Student: The target is bacterial 6-phosphogluconolactonase: MTCRVQVSDTTEEAVRQAAEAIVRILRDAIEERGWASLALAGGRTPRPLYLQLAQSPYRTAVQWGWIEWFWSDERPVPPDHPDSNYRLAVETLFSRITPPASRIHRLLTELDPREAARLYEATIRRVFGVDPPGIPRFDLILLGMGADGHIASLFPGTAALEEQQRLVVANEVPQLQATRLTFTPPLLRAARAILVLVTGEEKAPAVRDALEGPMDPKRHPAHLLRQVDGQVLWILDRAAASQLISHRESCGSSQPNADLA

The starting nanobody, numbered sequentially, is: QVQLVESGGGVVQPGRSLRLSCAASGFTFSTSHMGWYRQAPGKQRELVAYINYYENSTRYADSVKGRFTISRDNSKNTMYLQMNSLKPEDTAVYYCARFSRAAGKLTYWGQGTQVTVSS

Backbone model:
């Protein structure tokens, strides 16, 4: 397993570097494995990234019809709601690159969250062709990180951090007085590549903790990324990296990299 | 054990057709994603065609669209590649592939079959 940190001078350059990395990873996955699995994130940070991917030169740099699209987390709101991660992708990306509708796998947030999570796990397994006890291996998972160090919707102190069996759960998040649908640690650990895009000075303490702090995923969920079997690439702007003590090119992963499948 | 055995390659003139077969065993063929790859001398292996198991959906490299057709027969555990209007640039070793999407598992490749298109 490789864990790398890339710091760009500006937010705009960080977003461009993320777009470059995404294109490279997806093209390699399609060429090597016939299609690529991509899990999207939500929030303010990926919005400019999706807009950039939707424009030249990136719009034509990937065979977008060869992508199976997923989300690493979702708010339990209708798909046309302003808070929907699905809606974000439709508005900023899908409207321009027009992937086949049959390749877009949104969480069915119309349903009870636990049922929606169960069905999403079944969809992932069907698309990947991987039955239990096998763990599906995403080609690329996009993540941001909160100021509290959460990734996906794995928030500090929440039950989903301890999940070792399910791939997708409905996670109760007292901090938000809400339920979130989220990928779980087993699914994140199995990924071939995870790209973490983090921008802004407000994230700097969490970035320092994620990369330099002692391992404690219950209190600092981004520490789970030290256990990923594949590649982890942190892309930061200078503001988000401003509290790093050293200019690291590697993360503080405690996980040996043994899986080259 | 997983086995993939390609057949149907040969030497043909430009404009002719060939049909490749891939006989599969040692896994559940009917629920597997499958594909054809090719590798020309001195070049990287490239995806030619892909077929999923659950929708019979197919995808093709731009260089072969309209000329090549991938299909599968689950009752015979066999995948096919019909190659029409062959061109010299189609000359390559063609490989059948079974994709694994599970952690700790590898994509399995056949031994390959040579296709040579020359006048």
């Amino acid at each position: 397993m490789t864990c790398r940190v890339q710091v760009s001078d500006t937010t705009e350059e960080a977003v461009r570097q993320a777009a470059e990395a995404i294109v490279r990873i997806l093209r390699d996955a399609i060429e090597e494995r016939g299609w690529a699995s991509l899990a999207l994130a939500g929030g303010r940070t990926p919005r400019p990234l999706y807009l950039q991917l939707a424009q030249s030169p990136y719009r034509t740099a990937v065979q977008w019809g060869w992508i199976e699209w997923f989300w690493s987390d979702e708010r339990p709101v209708p798909p046309d709601h302003p808070d929907s991660n699905y809606r974000l992708a439709v508005e900023t990306l899908f409207s321009r690159i027009t992937p086949p509708a049959s390749r877009i796998h949104r969480l069915l947030t119309e349903l009870d969250p636990r049922e929606a999570a169960r069905l999403y796990e079944a969809t992932i397994r069907r698309v990947f062709g991987v039955d239990p006890p096998g763990i599906p291996r995403f080609d690329l998972i996009l993540l941001g990180m909160g100021a509290d160090g959460h990734i996906a919707s794995l928030f500090p102190g929440t039950a989903a951090l301890e999940e070792q069996q399910r791939l997708v759960v409905a996670n109760e998040v007292p901090q938000l007085q809400a339920t979130r649908l989220t990928f779980t640690p087993p699914l994140l650990r199995a990924a071939r590549a995870i790209l973490v895009l983090v921008t802004g000075e407000e994230k700097a303490p969490a970035v320092r903790d994620a990369l330099e702090g002692p391992m404690d995923p219950k209190r600092h969920p981004a520490h789970l990324l030290r256990q990923v079997d594949g590649q982890v690439l942190w892309i930061l702007d200078r503001a988000a990296a401003s509290q790093l003590i050293s200019h690291r090119e590697s993360c503080g992963s405690s996980q040996p990299n043994a899986d080259l499948a | 054990q997983v086995q993939l055995v390609e057949s149907g390659g040969g030497v043909v003139q430009p404009g002719r057709s060939l049909r490749l077969s891939c006989a599969a065993s040692g896994f559940t063929f009917s629920t597997s994603h499958m594909g054809w790859y090719r590798q020309a001398p001195g070049k990287q292996r490239e995806l030619v065609a892909y077929i999923n198991y659950y929708e019979n959906s197919t995808r093709y490299a731009d260089s072969v669209k309209g000329r090549f057709t991938i299909s599968r027969d689950n009752s015979k555990n066999t995948m096919y590649l019909q190659m029409n209007s062959l061109k010299p640039e189609d000359t390559a070793v063609y490989y059948c592939a079974r994709f694994s999407r599970a952690a700790g598992k590898l994509t399995y490749w056949g031994q390959g079959t040579q296709v040579t298109v020359s006048s």

Tutor: All structures and binding effects here are computed, not measured.

Student: What happens when binder phenylalanine 99 goes to isoleucine?

Tutor: Phe99, in the CDR3 loop, rests against target Arg33. Predicted binding is greatly improved, and this variant becomes the template, the best design so far, on which further mutations are made. Ile99 still touches Arg33, while binder Ala103 gains contact with target Ala190. The smaller side chain may let the loop settle better, though the contacts hardly explain so large a gain.

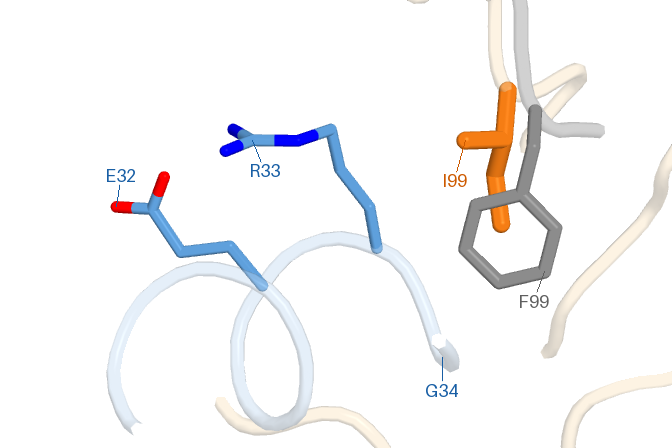
Phenylalanine 99 (gray) to isoleucine (orange), with target Glu32, Arg33 and Gly34 in blue. Dashes in these pictures mark polar contacts in a single prediction; only those that persist from model to model count as bonds in the text.

Student: And binder glutamate 55 to aspartate?

Tutor: In the template, this CDR2 residue lies near target Glu68, another negative charge. Predicted affinity rises, so Asp55 is kept. It forms a salt bridge with target Arg103. Being one carbon shorter probably lets it pair with the arginine while avoiding repulsion from Glu68.

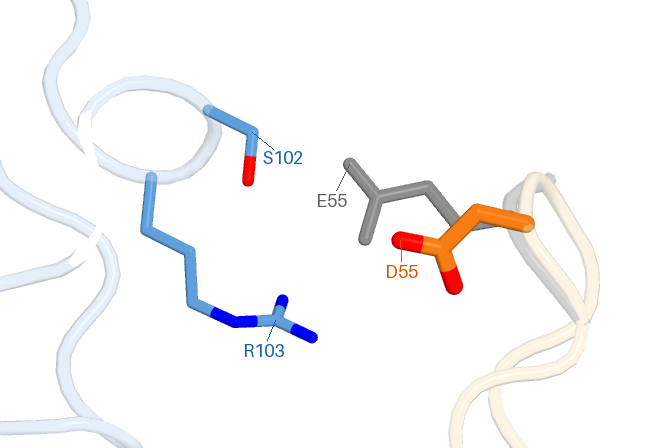
Glutamate 55 to aspartate, with target Ser102 and Arg103.

Student: What about its neighbor, tyrosine 54 to phenylalanine?

Tutor: Tyr54 hydrogen-bonds to target Glu68 and leans on target Val127. Predicted binding is essentially unchanged, and the template stays. Phe54 keeps the Val127 contact but has no hydroxyl for Glu68, suggesting that this hydrogen bond adds little.

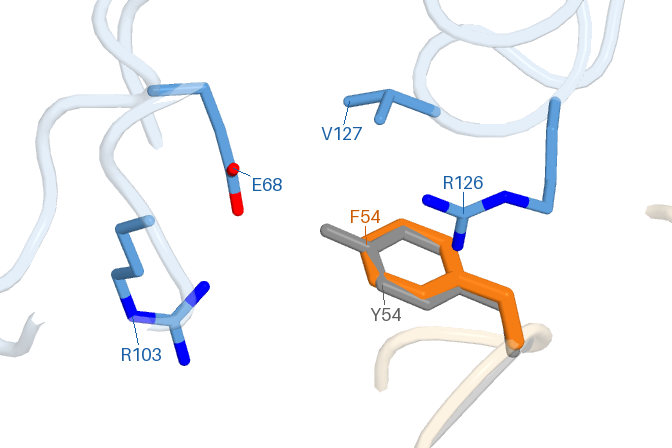
Tyrosine 54 to phenylalanine, with target Glu68 and Val127.

Student: How does binder histidine 33 to leucine fare?

Tutor: His33, in CDR1, touches target Trp35 and hydrogen-bonds to the backbone of target Val127. The mutation is computed to be unfavorable, so histidine remains. Leu33 trades both interactions for contact with target Phe128, and several other binder residues shift their contacts. Nonpolar bulk apparently cannot replace a ring that both packs and hydrogen-bonds.

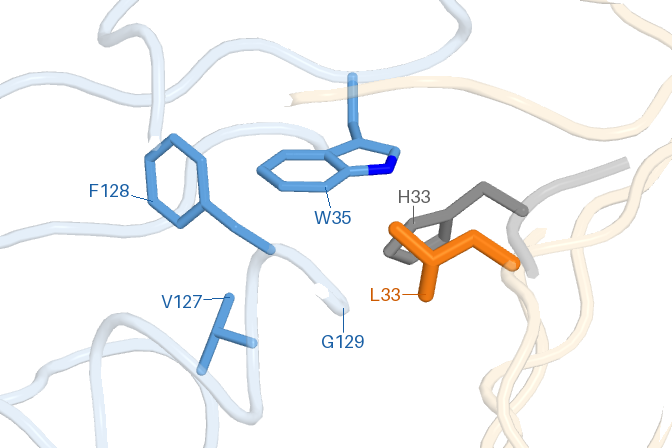
Histidine 33 to leucine, with target Trp35, Val127 and Phe128.

Student: Suppose the step is binder tyrosine 54 to histidine.

Tutor: Again the tyrosine starts out touching target Glu68 and Val127. This variant is expected to be a weaker binder and is set aside. His54 holds on to Val127 but loses the Glu68 bond. Phenylalanine loses that bond at no predicted cost, so the contacts leave the difference unexplained.

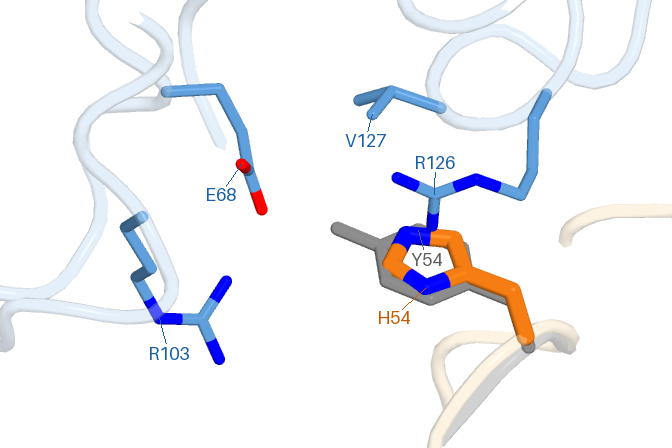
Tyrosine 54 to histidine, with target Glu68 and Val127.

Student: What does binder arginine 101 to glycine do?

Tutor: Arg101, in CDR3, lies against target Arg33, Trp35 and Phe128, despite Arg33's like charge. It also forms a salt bridge with target Asp139 and hydrogen-bonds to the target backbone at Arg33, Trp35 and Arg137. Predicted binding is reduced, and arginine stays. Gly101 retains only the backbone-to-backbone bond with Arg137. Lost packing is a likely cause, perhaps along with a floppier loop.

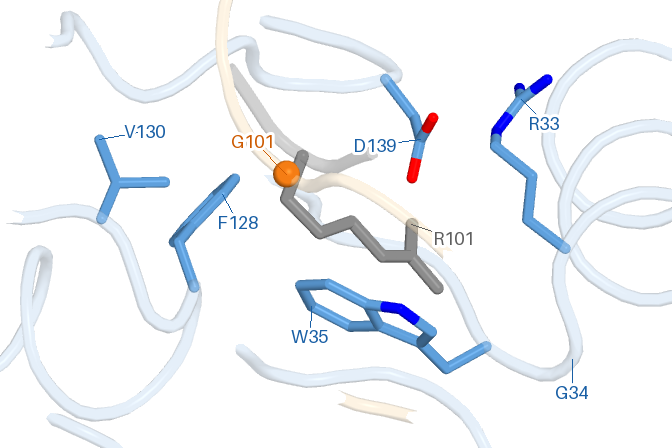
Arginine 101 to glycine, with target Arg33, Trp35, Phe128 and Asp139.

Student: And arginine 101 to methionine?

Tutor: The same contacts are at stake, including the bridge to target Asp139. The mutation is predicted to be harmless but no better, so it is not adopted. Met101 nestles against target Trp35 and Phe128 and keeps the Arg137 backbone bond, while the backbone of binder Ser100 gains a bond to target Arg192. Set beside glycine, this suggests that covering the aromatic rings matters more than carrying a charge.

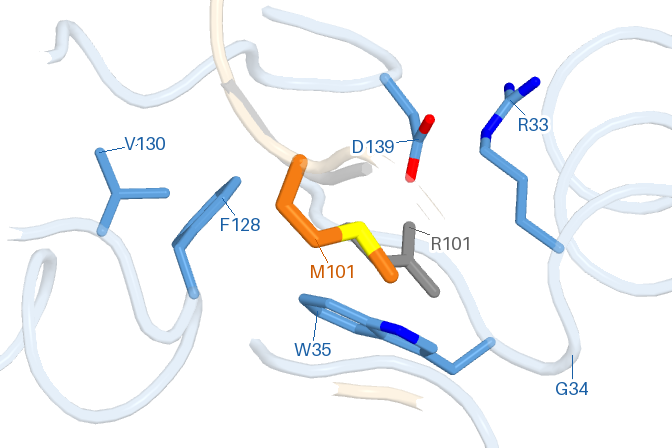
Arginine 101 to methionine, with target Trp35, Phe128 and Asp139.

Student: What comes of binder asparagine 52 to glutamate?

Tutor: Asn52, in CDR2, only grazes target Glu68 and Arg103. Predicted affinity falls sharply, and the template keeps asparagine. Glu52 forms a salt bridge with Arg103 but brings its negative charge close to Glu68. Binder Arg59 also loses contact with target Ile30 and Gly34 and ends up near the positive Arg103. These repulsions and lost contacts probably outweigh the new bridge.

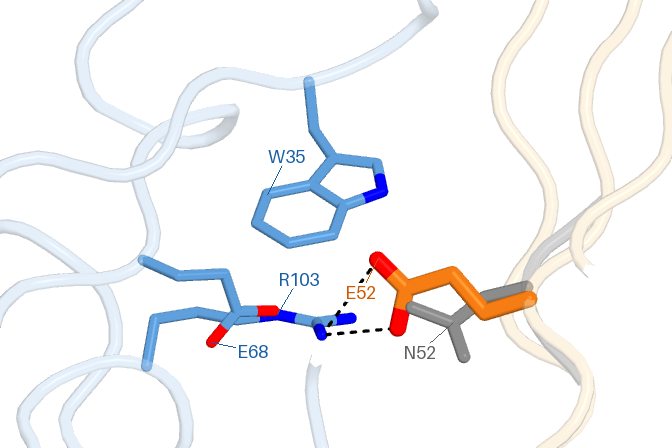
Asparagine 52 to glutamate, with target Trp35, Glu68 and Arg103.

Student: How about binder tyrosine 54 to arginine?

Tutor: Tyr54 still offers its hydroxyl to target Glu68 and sits against target Val127. The mutation is predicted to be helpful, and Arg54 joins the template. It preserves the Val127 contact and forms a salt bridge with Glu68, while binder Tyr50 gains contact with target Trp66. Of the residues tried here, only arginine is reliably positive, and its attraction to Glu68 seems to outweigh having target Arg103 nearby.

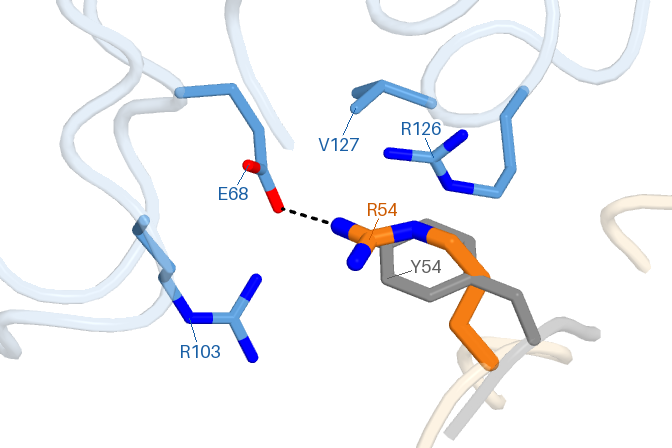
Tyrosine 54 to arginine, with target Glu68, Arg103 and Val127.

Student: What follows from binder serine 57 to leucine?

Tutor: Ser57, in CDR2, hydrogen-bonds to target Arg103. This step is predicted to be harmful and is not carried forward. Leu57 gives up that bond and meets target Trp66, which binder Tyr50 no longer touches. The new hydrophobic contact appears to be a poor exchange for serine's small polar group.

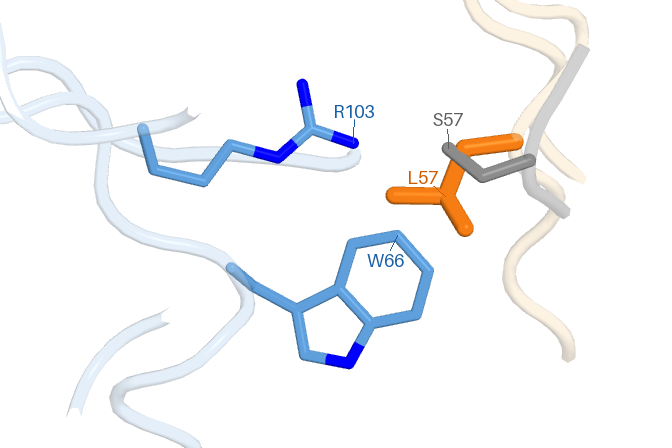
Serine 57 to leucine, with target Trp66 and Arg103.

Student: And binder alanine 103 to glutamine?

Tutor: Ala103, in CDR3, touches target Ala190 and shares a backbone hydrogen bond with target Ile135. Predicted affinity holds about level, so alanine stays. Gln103 keeps both interactions and adds a hydrogen bond to target Asp229. That bond may only just repay the cost of ordering a flexible side chain and stripping away its water.

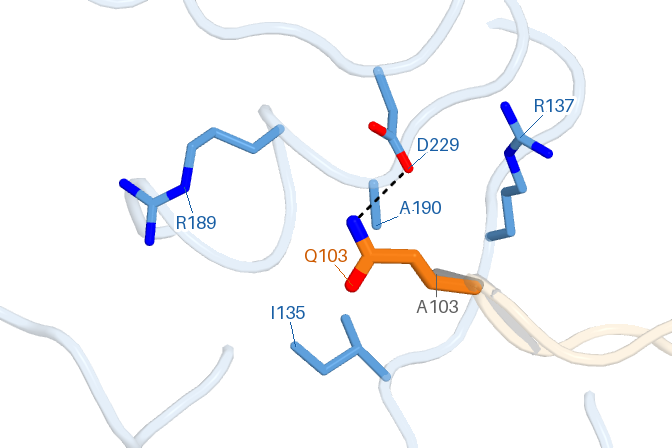
Alanine 103 to glutamine, with target Ile135, Ala190 and Asp229.

Student: What about binder asparagine 52 to tyrosine?

Tutor: Asn52 has just its glancing contact with target Glu68 and Arg103. The mutation is computed to be neutral, leaving the template as it is. Tyr52 presses against both residues and hydrogen-bonds to Glu68, but binder Arg54 loses its salt bridge to that glutamate, so gain and loss may cancel. Since a large ring fits, glutamate's trouble at this position is probably charge rather than size.

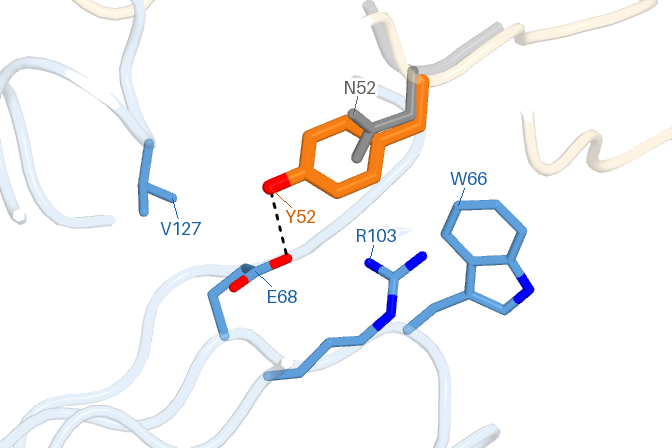
Asparagine 52 to tyrosine, with target Trp66, Glu68 and Arg103.

Student: How does binder tyrosine 50 to histidine turn out?

Tutor: Tyr50, in CDR2, contacts target Gly34, Trp35 and Trp66, with a hydrogen bond to Trp35. Predicted binding is about the same, and tyrosine is retained. His50 reaches only Gly34, while binder Ser57 picks up contact with Trp66. That may partly compensate, or the tyrosine's extra contacts may simply be worth little.

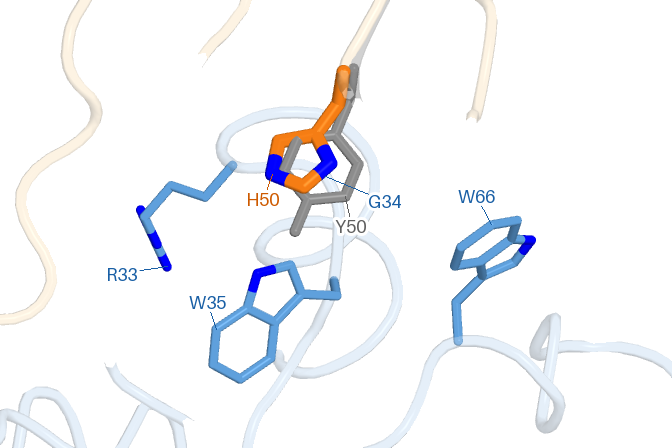
Tyrosine 50 to histidine, with target Gly34, Trp35 and Trp66.

Student: And binder serine 57 to tyrosine?

Tutor: Ser57 has its hydrogen bond to target Arg103. The variant is expected to be a much weaker binder, so serine stays. Tyr57 lies against target Trp66 and Arg103 without that bond, and binder Tyr50 again loses Trp66. Leucine follows the same pattern less severely, suggesting that the lost bond is costly and that greater bulk adds to the cost.

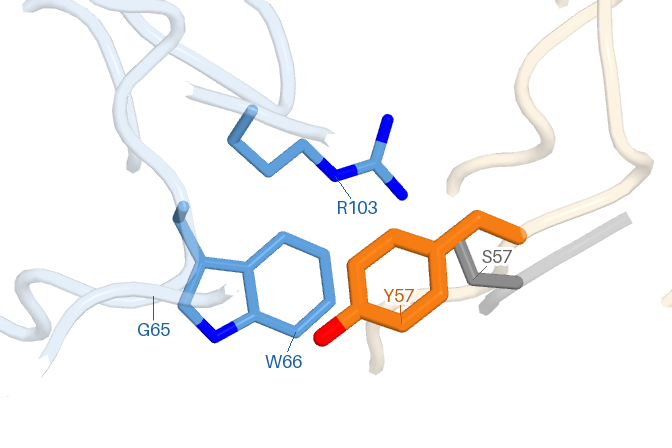
Serine 57 to tyrosine, with target Gly65, Trp66 and Arg103.

Student: Which design comes out best overall?

Tutor: The one combining phenylalanine 99 to isoleucine, glutamate 55 to aspartate and tyrosine 54 to arginine: QVQLVESGGGVVQPGRSLRLSCAASGFTFSTSHMGWYRQAPGKQRELVAYINYRDNSTRYADSVKGRFTISRDNSKNTMYLQMNSLKPEDTAVYYCARISRAAGKLTYWGQGTQVTVSS

Its predicted binding is greatly improved over the start, and its interface is modelled with confidence.

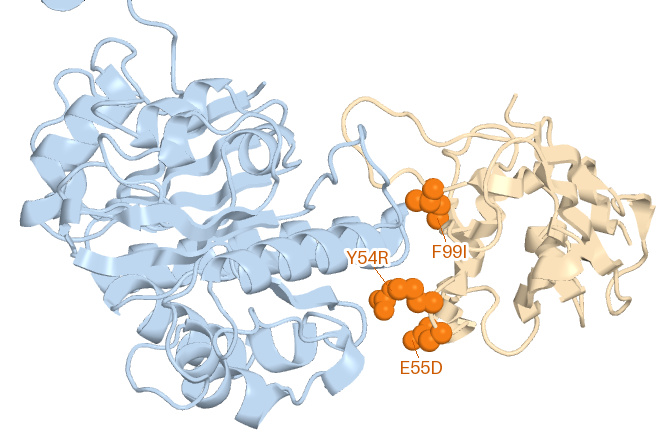
The whole final complex, with the target pale blue, the binder pale orange, and binder Arg54, Asp55 and Ile99 as orange spheres.

Student: So what does this target want from a binder?

Tutor: In CDR3, the predictions favor isoleucine over phenylalanine at 99, against target Arg33, and a long side chain at 101, arginine or methionine, over target Trp35 and Phe128. In CDR1, they favor histidine at 33, bonded to the target backbone. In CDR2, they favor matching the target's neighboring charges: binder Arg54 for target Glu68, and binder Asp55 and the small, polar Ser57 for target Arg103.

Binder positions 50 and 103 tolerate the alternatives tried, and 52 accepts a neutral ring. The predictions argue against glutamate at 52, bulky residues at 57, glycine at 101, leucine at 33 and histidine at 54. An added hydrogen bond or salt bridge should be weighed against the charges beside it and the contacts it displaces.